Comparing nanobody variants against a tyrosine recombinase

The target was a tyrosine recombinase from Gammaproteobacteria: MTDLHTDVERYLRYLSVERQLSPITLLNYQRQLEAIINFASENGLQSWQQCDVTMVRNFAVRSRRKGLGAASLALRLSALRSFFDWLVSQNELKANPAKGVSVPKAPRHLPKKHRTSMI

The starting nanobody, numbered sequentially rather than by an antibody scheme, was: QVQLQESGGGLVQPGGSLRLSCAASGFTIKSYVMYWVRQAPEKGLEWVSTIMARIDVTYYKDSVKGRFTVSRDNAKNTLYLQMNSLKPEDAAQYYCAALRFIGDIEIFYRGQGTQVTVSS

In silico complex, binder last:
Amino acid sequence: MTDLHTDVERYLRYLSVERQLSPITLLNYQRQLEAIINFASENGLQSWQQCDVTMVRNFAVRSRRKGLGAASLALRLSALRSFFDWLVSQNELKANPAKGVSVPKAPRHLPKKHRTSMI
Amino acid sequence: QVQLQESGGGLVQPGGSLRLSCAASGFTIKSYVMYWVRQAPEKGLEWVSTIMARIDVTYYKDSVKGRFTVSRDNAKNTLYLQMNSLKPEDAAQYYCAALRFIGDIEIFYRGQGTQVTVSS
């Protein structure tokens, strides 16, 4: 058991009880947050207070390098921003480290031989 | 070695009760979203109930709300389904299942099932 999981458990309970989100929506939030927990643990974080903007940016870059599509990463970062906003509201963080972290832009240039969009 | 073992099925009259158990080994159920699903003869799998990983938030199919209760005992590593006011349409093979995400990898286990029969 780590403090990373404890804060996520509190957040998911908040979403369930106070926001009354559907089980599918809760599962999606849990899925997205488990990805960052896994990354944070690999980088030696023991609490979310140790997570800074550089780490969130590196998480986004690594997710893209592992093949996560831009739209999927945008949803993941949105879930992460919402979690950190909640921690700020709970006085567990002073600032949201995911604010201003964006998905790298997709190429603006389409291939000459265009097929159905690959994204 | 991962195993999910369901038990507690049997024959019951309409209006009766059964308590199903699902004992897990080789993994800790606290970290998994746990499900009860069922399959009647010549039908597909039907979702019955969910208990979320790490928290005690539960969800139920509309037709079983108020009659069924899912719970888990993390110390015994066992999932339960209390089924009250059983109806003939509840007769099925009942399975427990476990789902976890580690990063982008989905891990899913399902047991062998236990039979619930409701005779009119």

Every structure, gain and loss described here was computed rather than measured.

The first variant combined Y35R in CDR1, I55V in CDR2 and G103L in CDR3, and its predicted affinity went down. Neither it nor the starting design could be placed reliably on the target, so contacts could not explain the drop. The start remained the current lead.

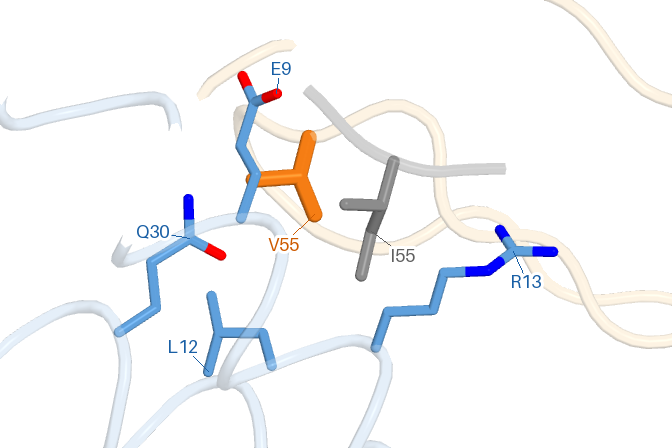
I55V near target E9, L12, R13 and Q30, with the old side chain gray, the new one orange and target residues blue. Each close-up shows one of several predicted models, with close polar atoms joined by dashes; only those that persist from model to model count as bonds in the text.

The effect of V57T, in CDR2, was a reduction in predicted binding. Threonine has nearly the shape of valine but trades a methyl for a hydroxyl. The position may prefer a nonpolar group, though there was no dependable structure to support that idea.

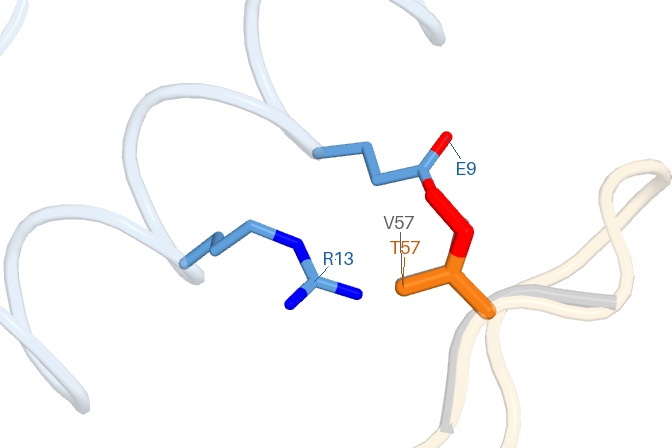
V57T near target E9 and R13, with the old binder laid onto the new pose.

With V33T, in CDR1, modelled binding improved. The nanobody now had a well-defined position on the target, and T33 donated or accepted a hydrogen bond with target Q30. Valine's side chain can do neither, so giving that glutamine a polar partner was the likely benefit. This variant became the current lead.

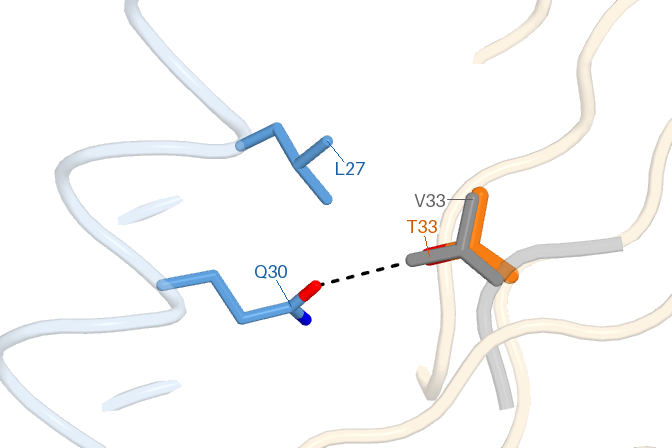
V33T beside target L27 and Q30.

After Y35R, L99G and F101L together, the predicted complex weakened sharply and lost its defined arrangement. In the current lead, CDR3 residues L99 and F101 rested against target L27, with F101 also reaching R31 and E34, while the nanobody's Y35 grazed L27. Shrinking two hydrophobic side chains and adding a charge around one leucine probably spoiled that patch, but no single mutation could be blamed.

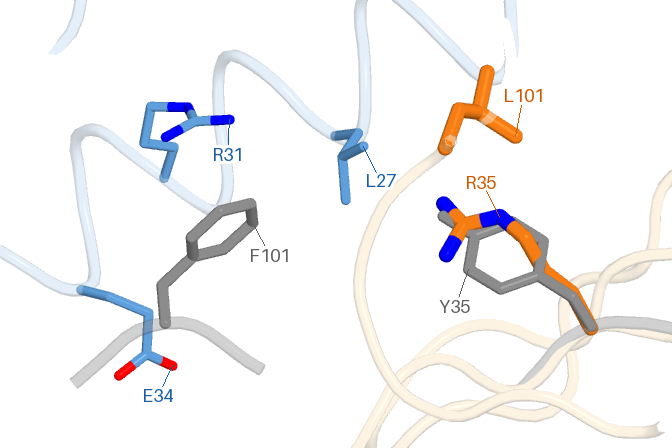
F101L and Y35R laid onto the earlier pose, near target L27, R31 and E34.

For T33I, F101L and G103N, the direction of predicted binding was steeply downward, with no reliable placement. Isoleucine could not supply T33's hydrogen bond to target Q30, and leucine offered less surface than the F101 ring. Asparagine also added bulk where G103 skimmed the target helix from R31 to N38. Any of these could have contributed.

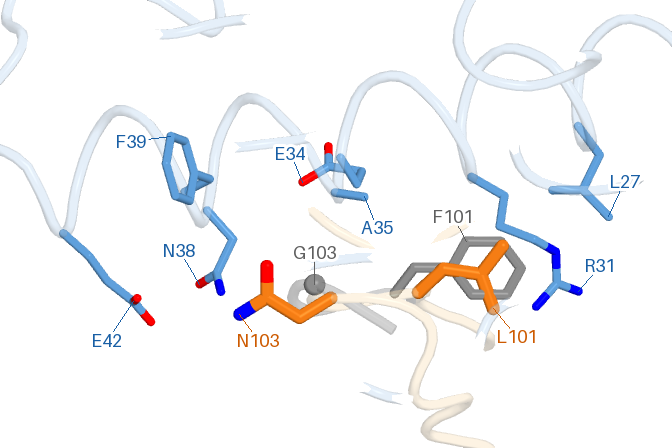
F101L and G103N laid onto the earlier pose, near target L27, R31, E34 and N38.

Per the model, binding after I55D, G103K and D104E moved far below the current lead, and the geometry became uncertain. The nanobody's I55 had lain against target E9, L12 and R13, so aspartate plausibly lost hydrophobic contact while repelling E9. D104E kept the charge that had paired with target R76 but lengthened its reach, and G103K put a long side chain where there had been none. Their separate effects were unknown.

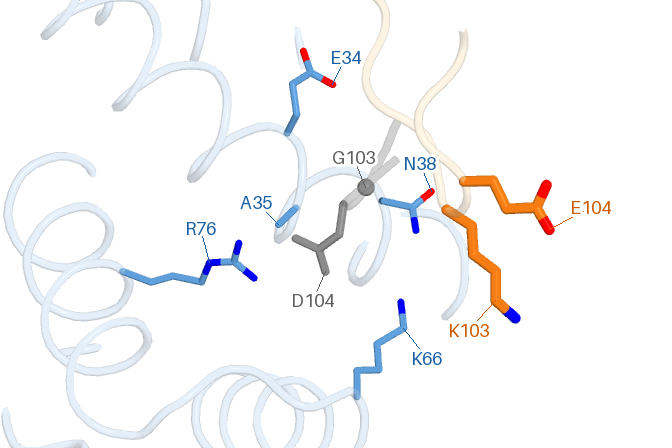
D104E and G103K laid onto the earlier pose, near target E34, N38, K66 and R76.

Predicted affinity for the R54Y variant went down. In CDR2, R54 had leaned on target H5 and E9 and formed a salt bridge with E9, whereas the tyrosine variant had no trustworthy binding position. A neutral ring apparently could not stand in for that charge pair.

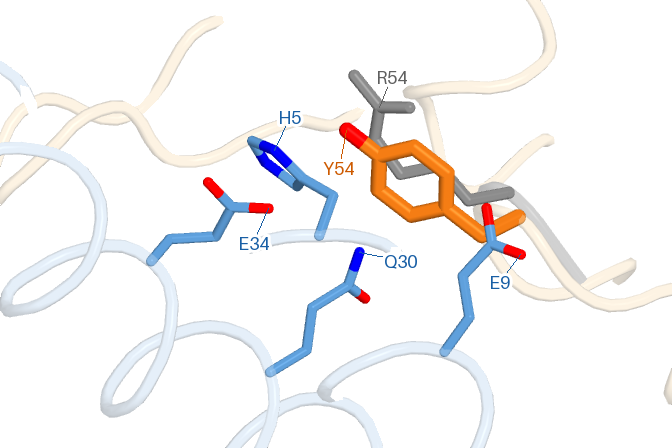
R54Y among target H5, E9, Q30 and E34.

The effect of Y59F on modelled binding was an improvement. This CDR2 tyrosine had contacted target P23, and phenylalanine reached both P23 and L26. Dropping the hydroxyl presumably suited these nonpolar neighbors. The nanobody also shifted, bringing its M52 against target Q30 and easing L99 and F101 away from target L27. The current lead now carried V33T and Y59F.

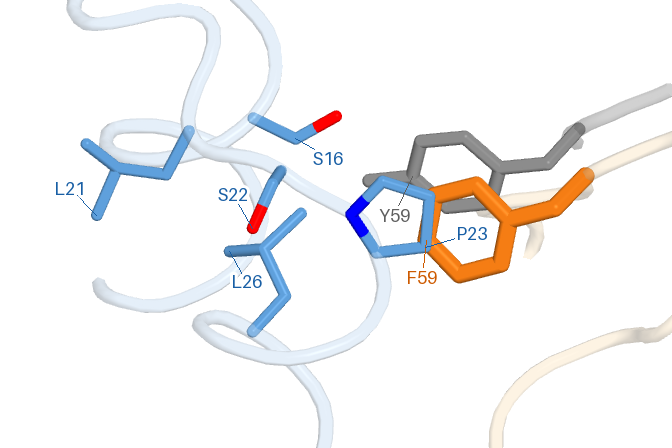
Y59F beside target S22, P23 and L26.

With Y35F, A53Q and I102N, predicted binding weakened. On the nanobody, F35 sat more fully against target L27, Q53 traded alanine's backbone hydrogen bond to target Q30 for packing there and a hydrogen bond to E34, and position 102 still only brushed target N38. As the binder moved, L99 regained target L27 and M52 lost target Q30. The losses at Q30 may have mattered, but these mixed changes did not clearly explain the result.

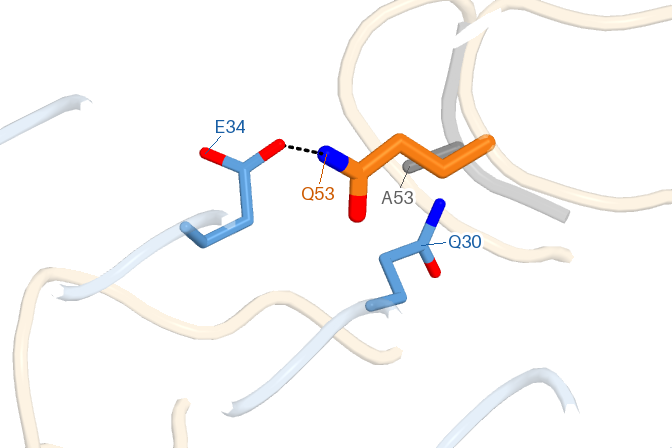
A53Q beside target Q30 and E34.

Owing to Y35R, R54S and I55R, the modelled complex weakened greatly and had no settled structure. Serine could not keep R54's salt bridge to target E9, and arginines replaced uncharged residues next to target L12 and L27. Charge seemed to have been removed where it had a partner and added beside hydrophobic surface.

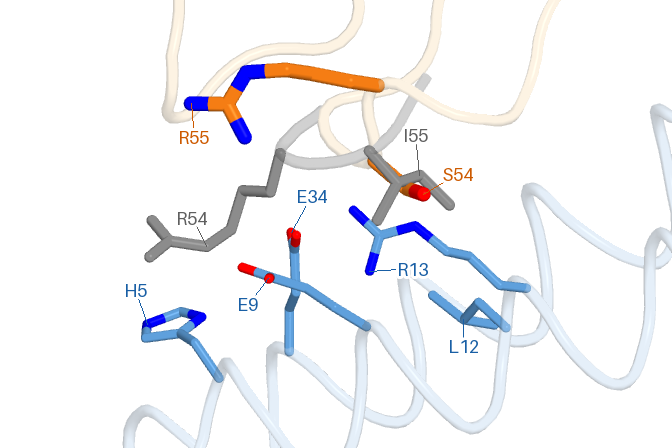
I55R and R54S laid onto the earlier pose, near target H5, E9, L12 and R13.

For R54F, T58K and F59Y, predicted binding pointed sharply downward, and no dependable complex emerged. The variant gave up the charge facing target E9 and restored the hydroxyl near target P23, both changes that earlier single mutations argued against. The nanobody's T58 had made no consistent contact, leaving the lysine's role unclear.

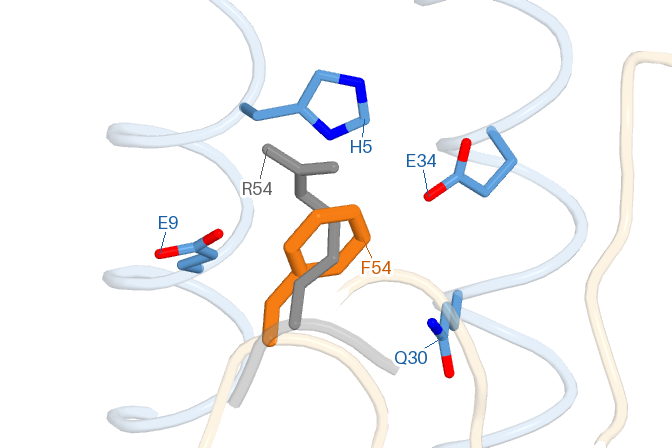
R54F among target H5, E9, Q30 and E34.

In the model, binding after A53L, R54H and D104M moved well down, without a clear docking position. R54 and D104 had formed salt bridges to target E9 and R76, respectively, which a mostly neutral histidine and a methionine were unlikely to replace. Leucine may also have crowded the spot where A53's backbone bonded to target Q30.

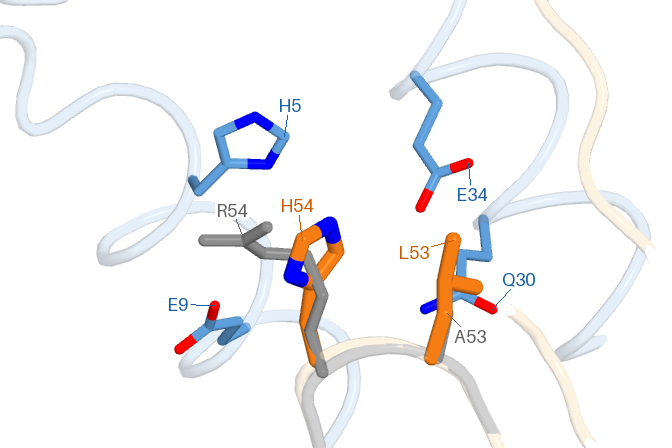
R54H and A53L laid onto the earlier pose, near target H5, E9, Q30 and E34.

Predicted affinity for the variant with Y35D, R54S and I102T fell a long way, and its placement was unresolved. Y35 and I102 had made only glancing contact with target L27 and N38. Losing the salt bridge to target E9 while putting an acid near L27 was a plausible cause.

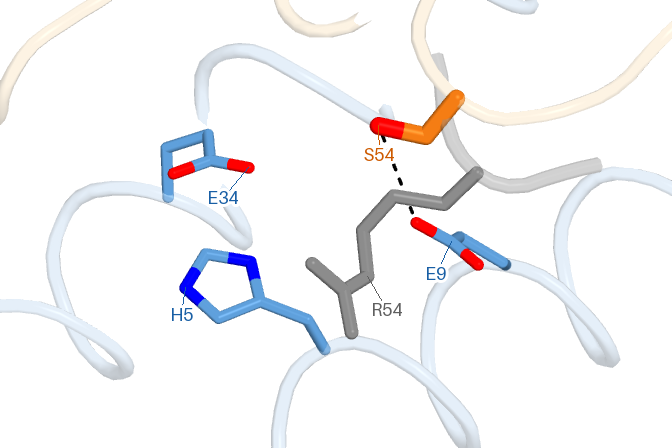
R54S near target H5, E9 and E34.

The effect of R54S alone was a reduction in predicted binding. Serine still touched target E9 but lost the salt bridge, along with the hydrogen bond and packing at H5. The nanobody repositioned: L99 and F101 met target L27 and E106 paired with target R31, while M52 and A53 lost their hold on the same helix. The drop was smaller than in either triple containing R54S, suggesting that the accompanying mutations had added harm.

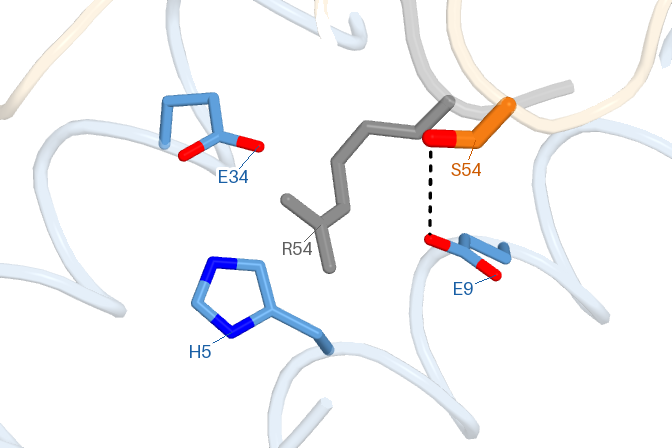
R54S as a single mutation, near target H5, E9 and E34.

With F59M, computed binding weakened. Methionine kept the contact with target P23 but exchanged L26 for L27, and the nanobody's V57 moved from target S16 to L26. Alongside the tyrosine comparison, this suggested that position 59 benefited from being both aromatic and nonpolar.

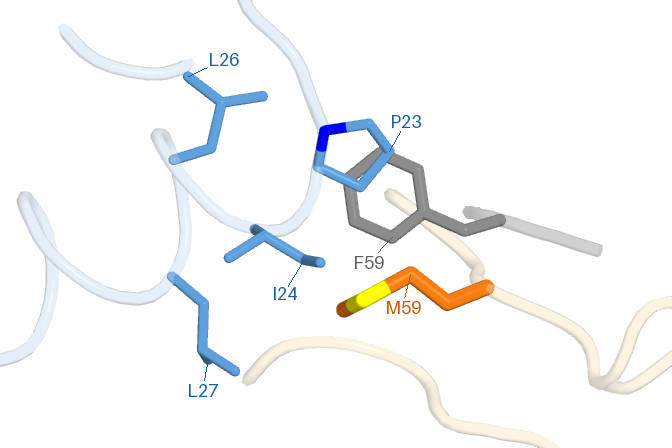
F59M beside target P23, L26 and L27.

Owing to I55H, the predicted complex weakened severely and could no longer be placed with confidence. Isoleucine had fitted against target E9 and L12, and a flat, polar ring was probably a poor match for that surface. Here one mutation was enough for a large loss.

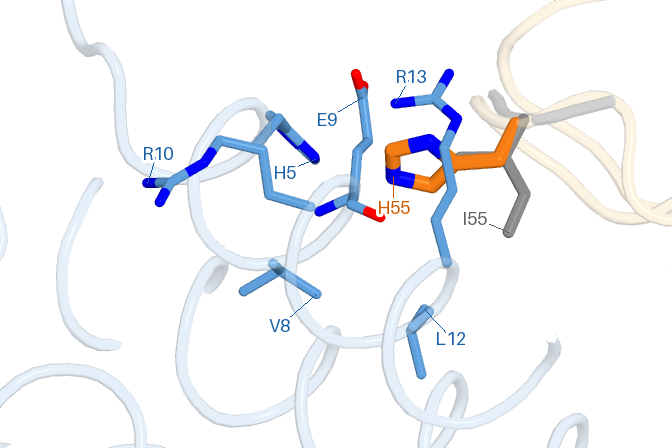
I55H laid onto the earlier pose, near target E9, L12 and R13.

For K30Y, T33N and M52F, the direction of predicted binding was upward. T33 had only light contact with target L27 and Q30 in the current lead, and N33 restored a hydrogen bond to Q30. F52 covered target L26, L27 and Q30 as methionine had, but with a broader, stiffer side chain. The nanobody's position 30 made no lasting contact before or after. A shift brought L99 and F101 onto target L27 and F101 onto Q30, at the cost of A53's backbone bond to Q30 and R54's contacts with target H5. N33 and F52 offered plausible explanations, but neither was tested alone. All three mutations were kept.

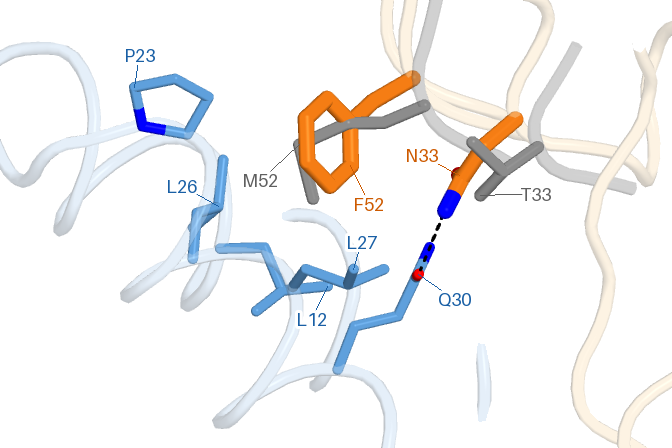
M52F and T33N beside target L26, L27 and Q30.

That variant was the best overall, with a confidently modelled interface and predicted binding far better than the start. It differed from the start by K30Y, V33N (by way of threonine), M52F and Y59F.

Its sequence was: QVQLQESGGGLVQPGGSLRLSCAASGFTIYSYNMYWVRQAPEKGLEWVSTIFARIDVTFYKDSVKGRFTVSRDNAKNTLYLQMNSLKPEDAAQYYCAALRFIGDIEIFYRGQGTQVTVSS

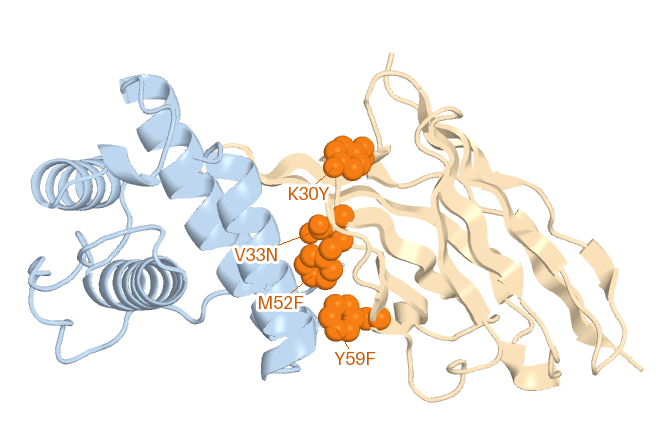
The whole final complex, with the target pale blue, the nanobody pale orange and side chains that differ from the start as orange spheres.

Against this target, the predictions favored hydrophobic cover for the helix bearing P23, L26 and L27, supplied by the nanobody's F52, F59, L99, F101 and framework W47. At position 59, phenylalanine beat both tyrosine and methionine. They also favored a small polar residue at 33 to hydrogen-bond with target Q30, isoleucine at 55 against target E9 and L12, and valine at 57 near target S16. Around this core, complementary charges paired R54 with target E9, D104 with target K66 and R76, and E106 with target R31, though only R54 was probed alone.

The predictions argued against removing the arginine at 54 or making 55, 57 or 59 more polar. More tentatively, since the evidence came from combined mutations, they disfavored a charge at 35, smaller side chains at 99 and 101, and added bulk at 53 or 103.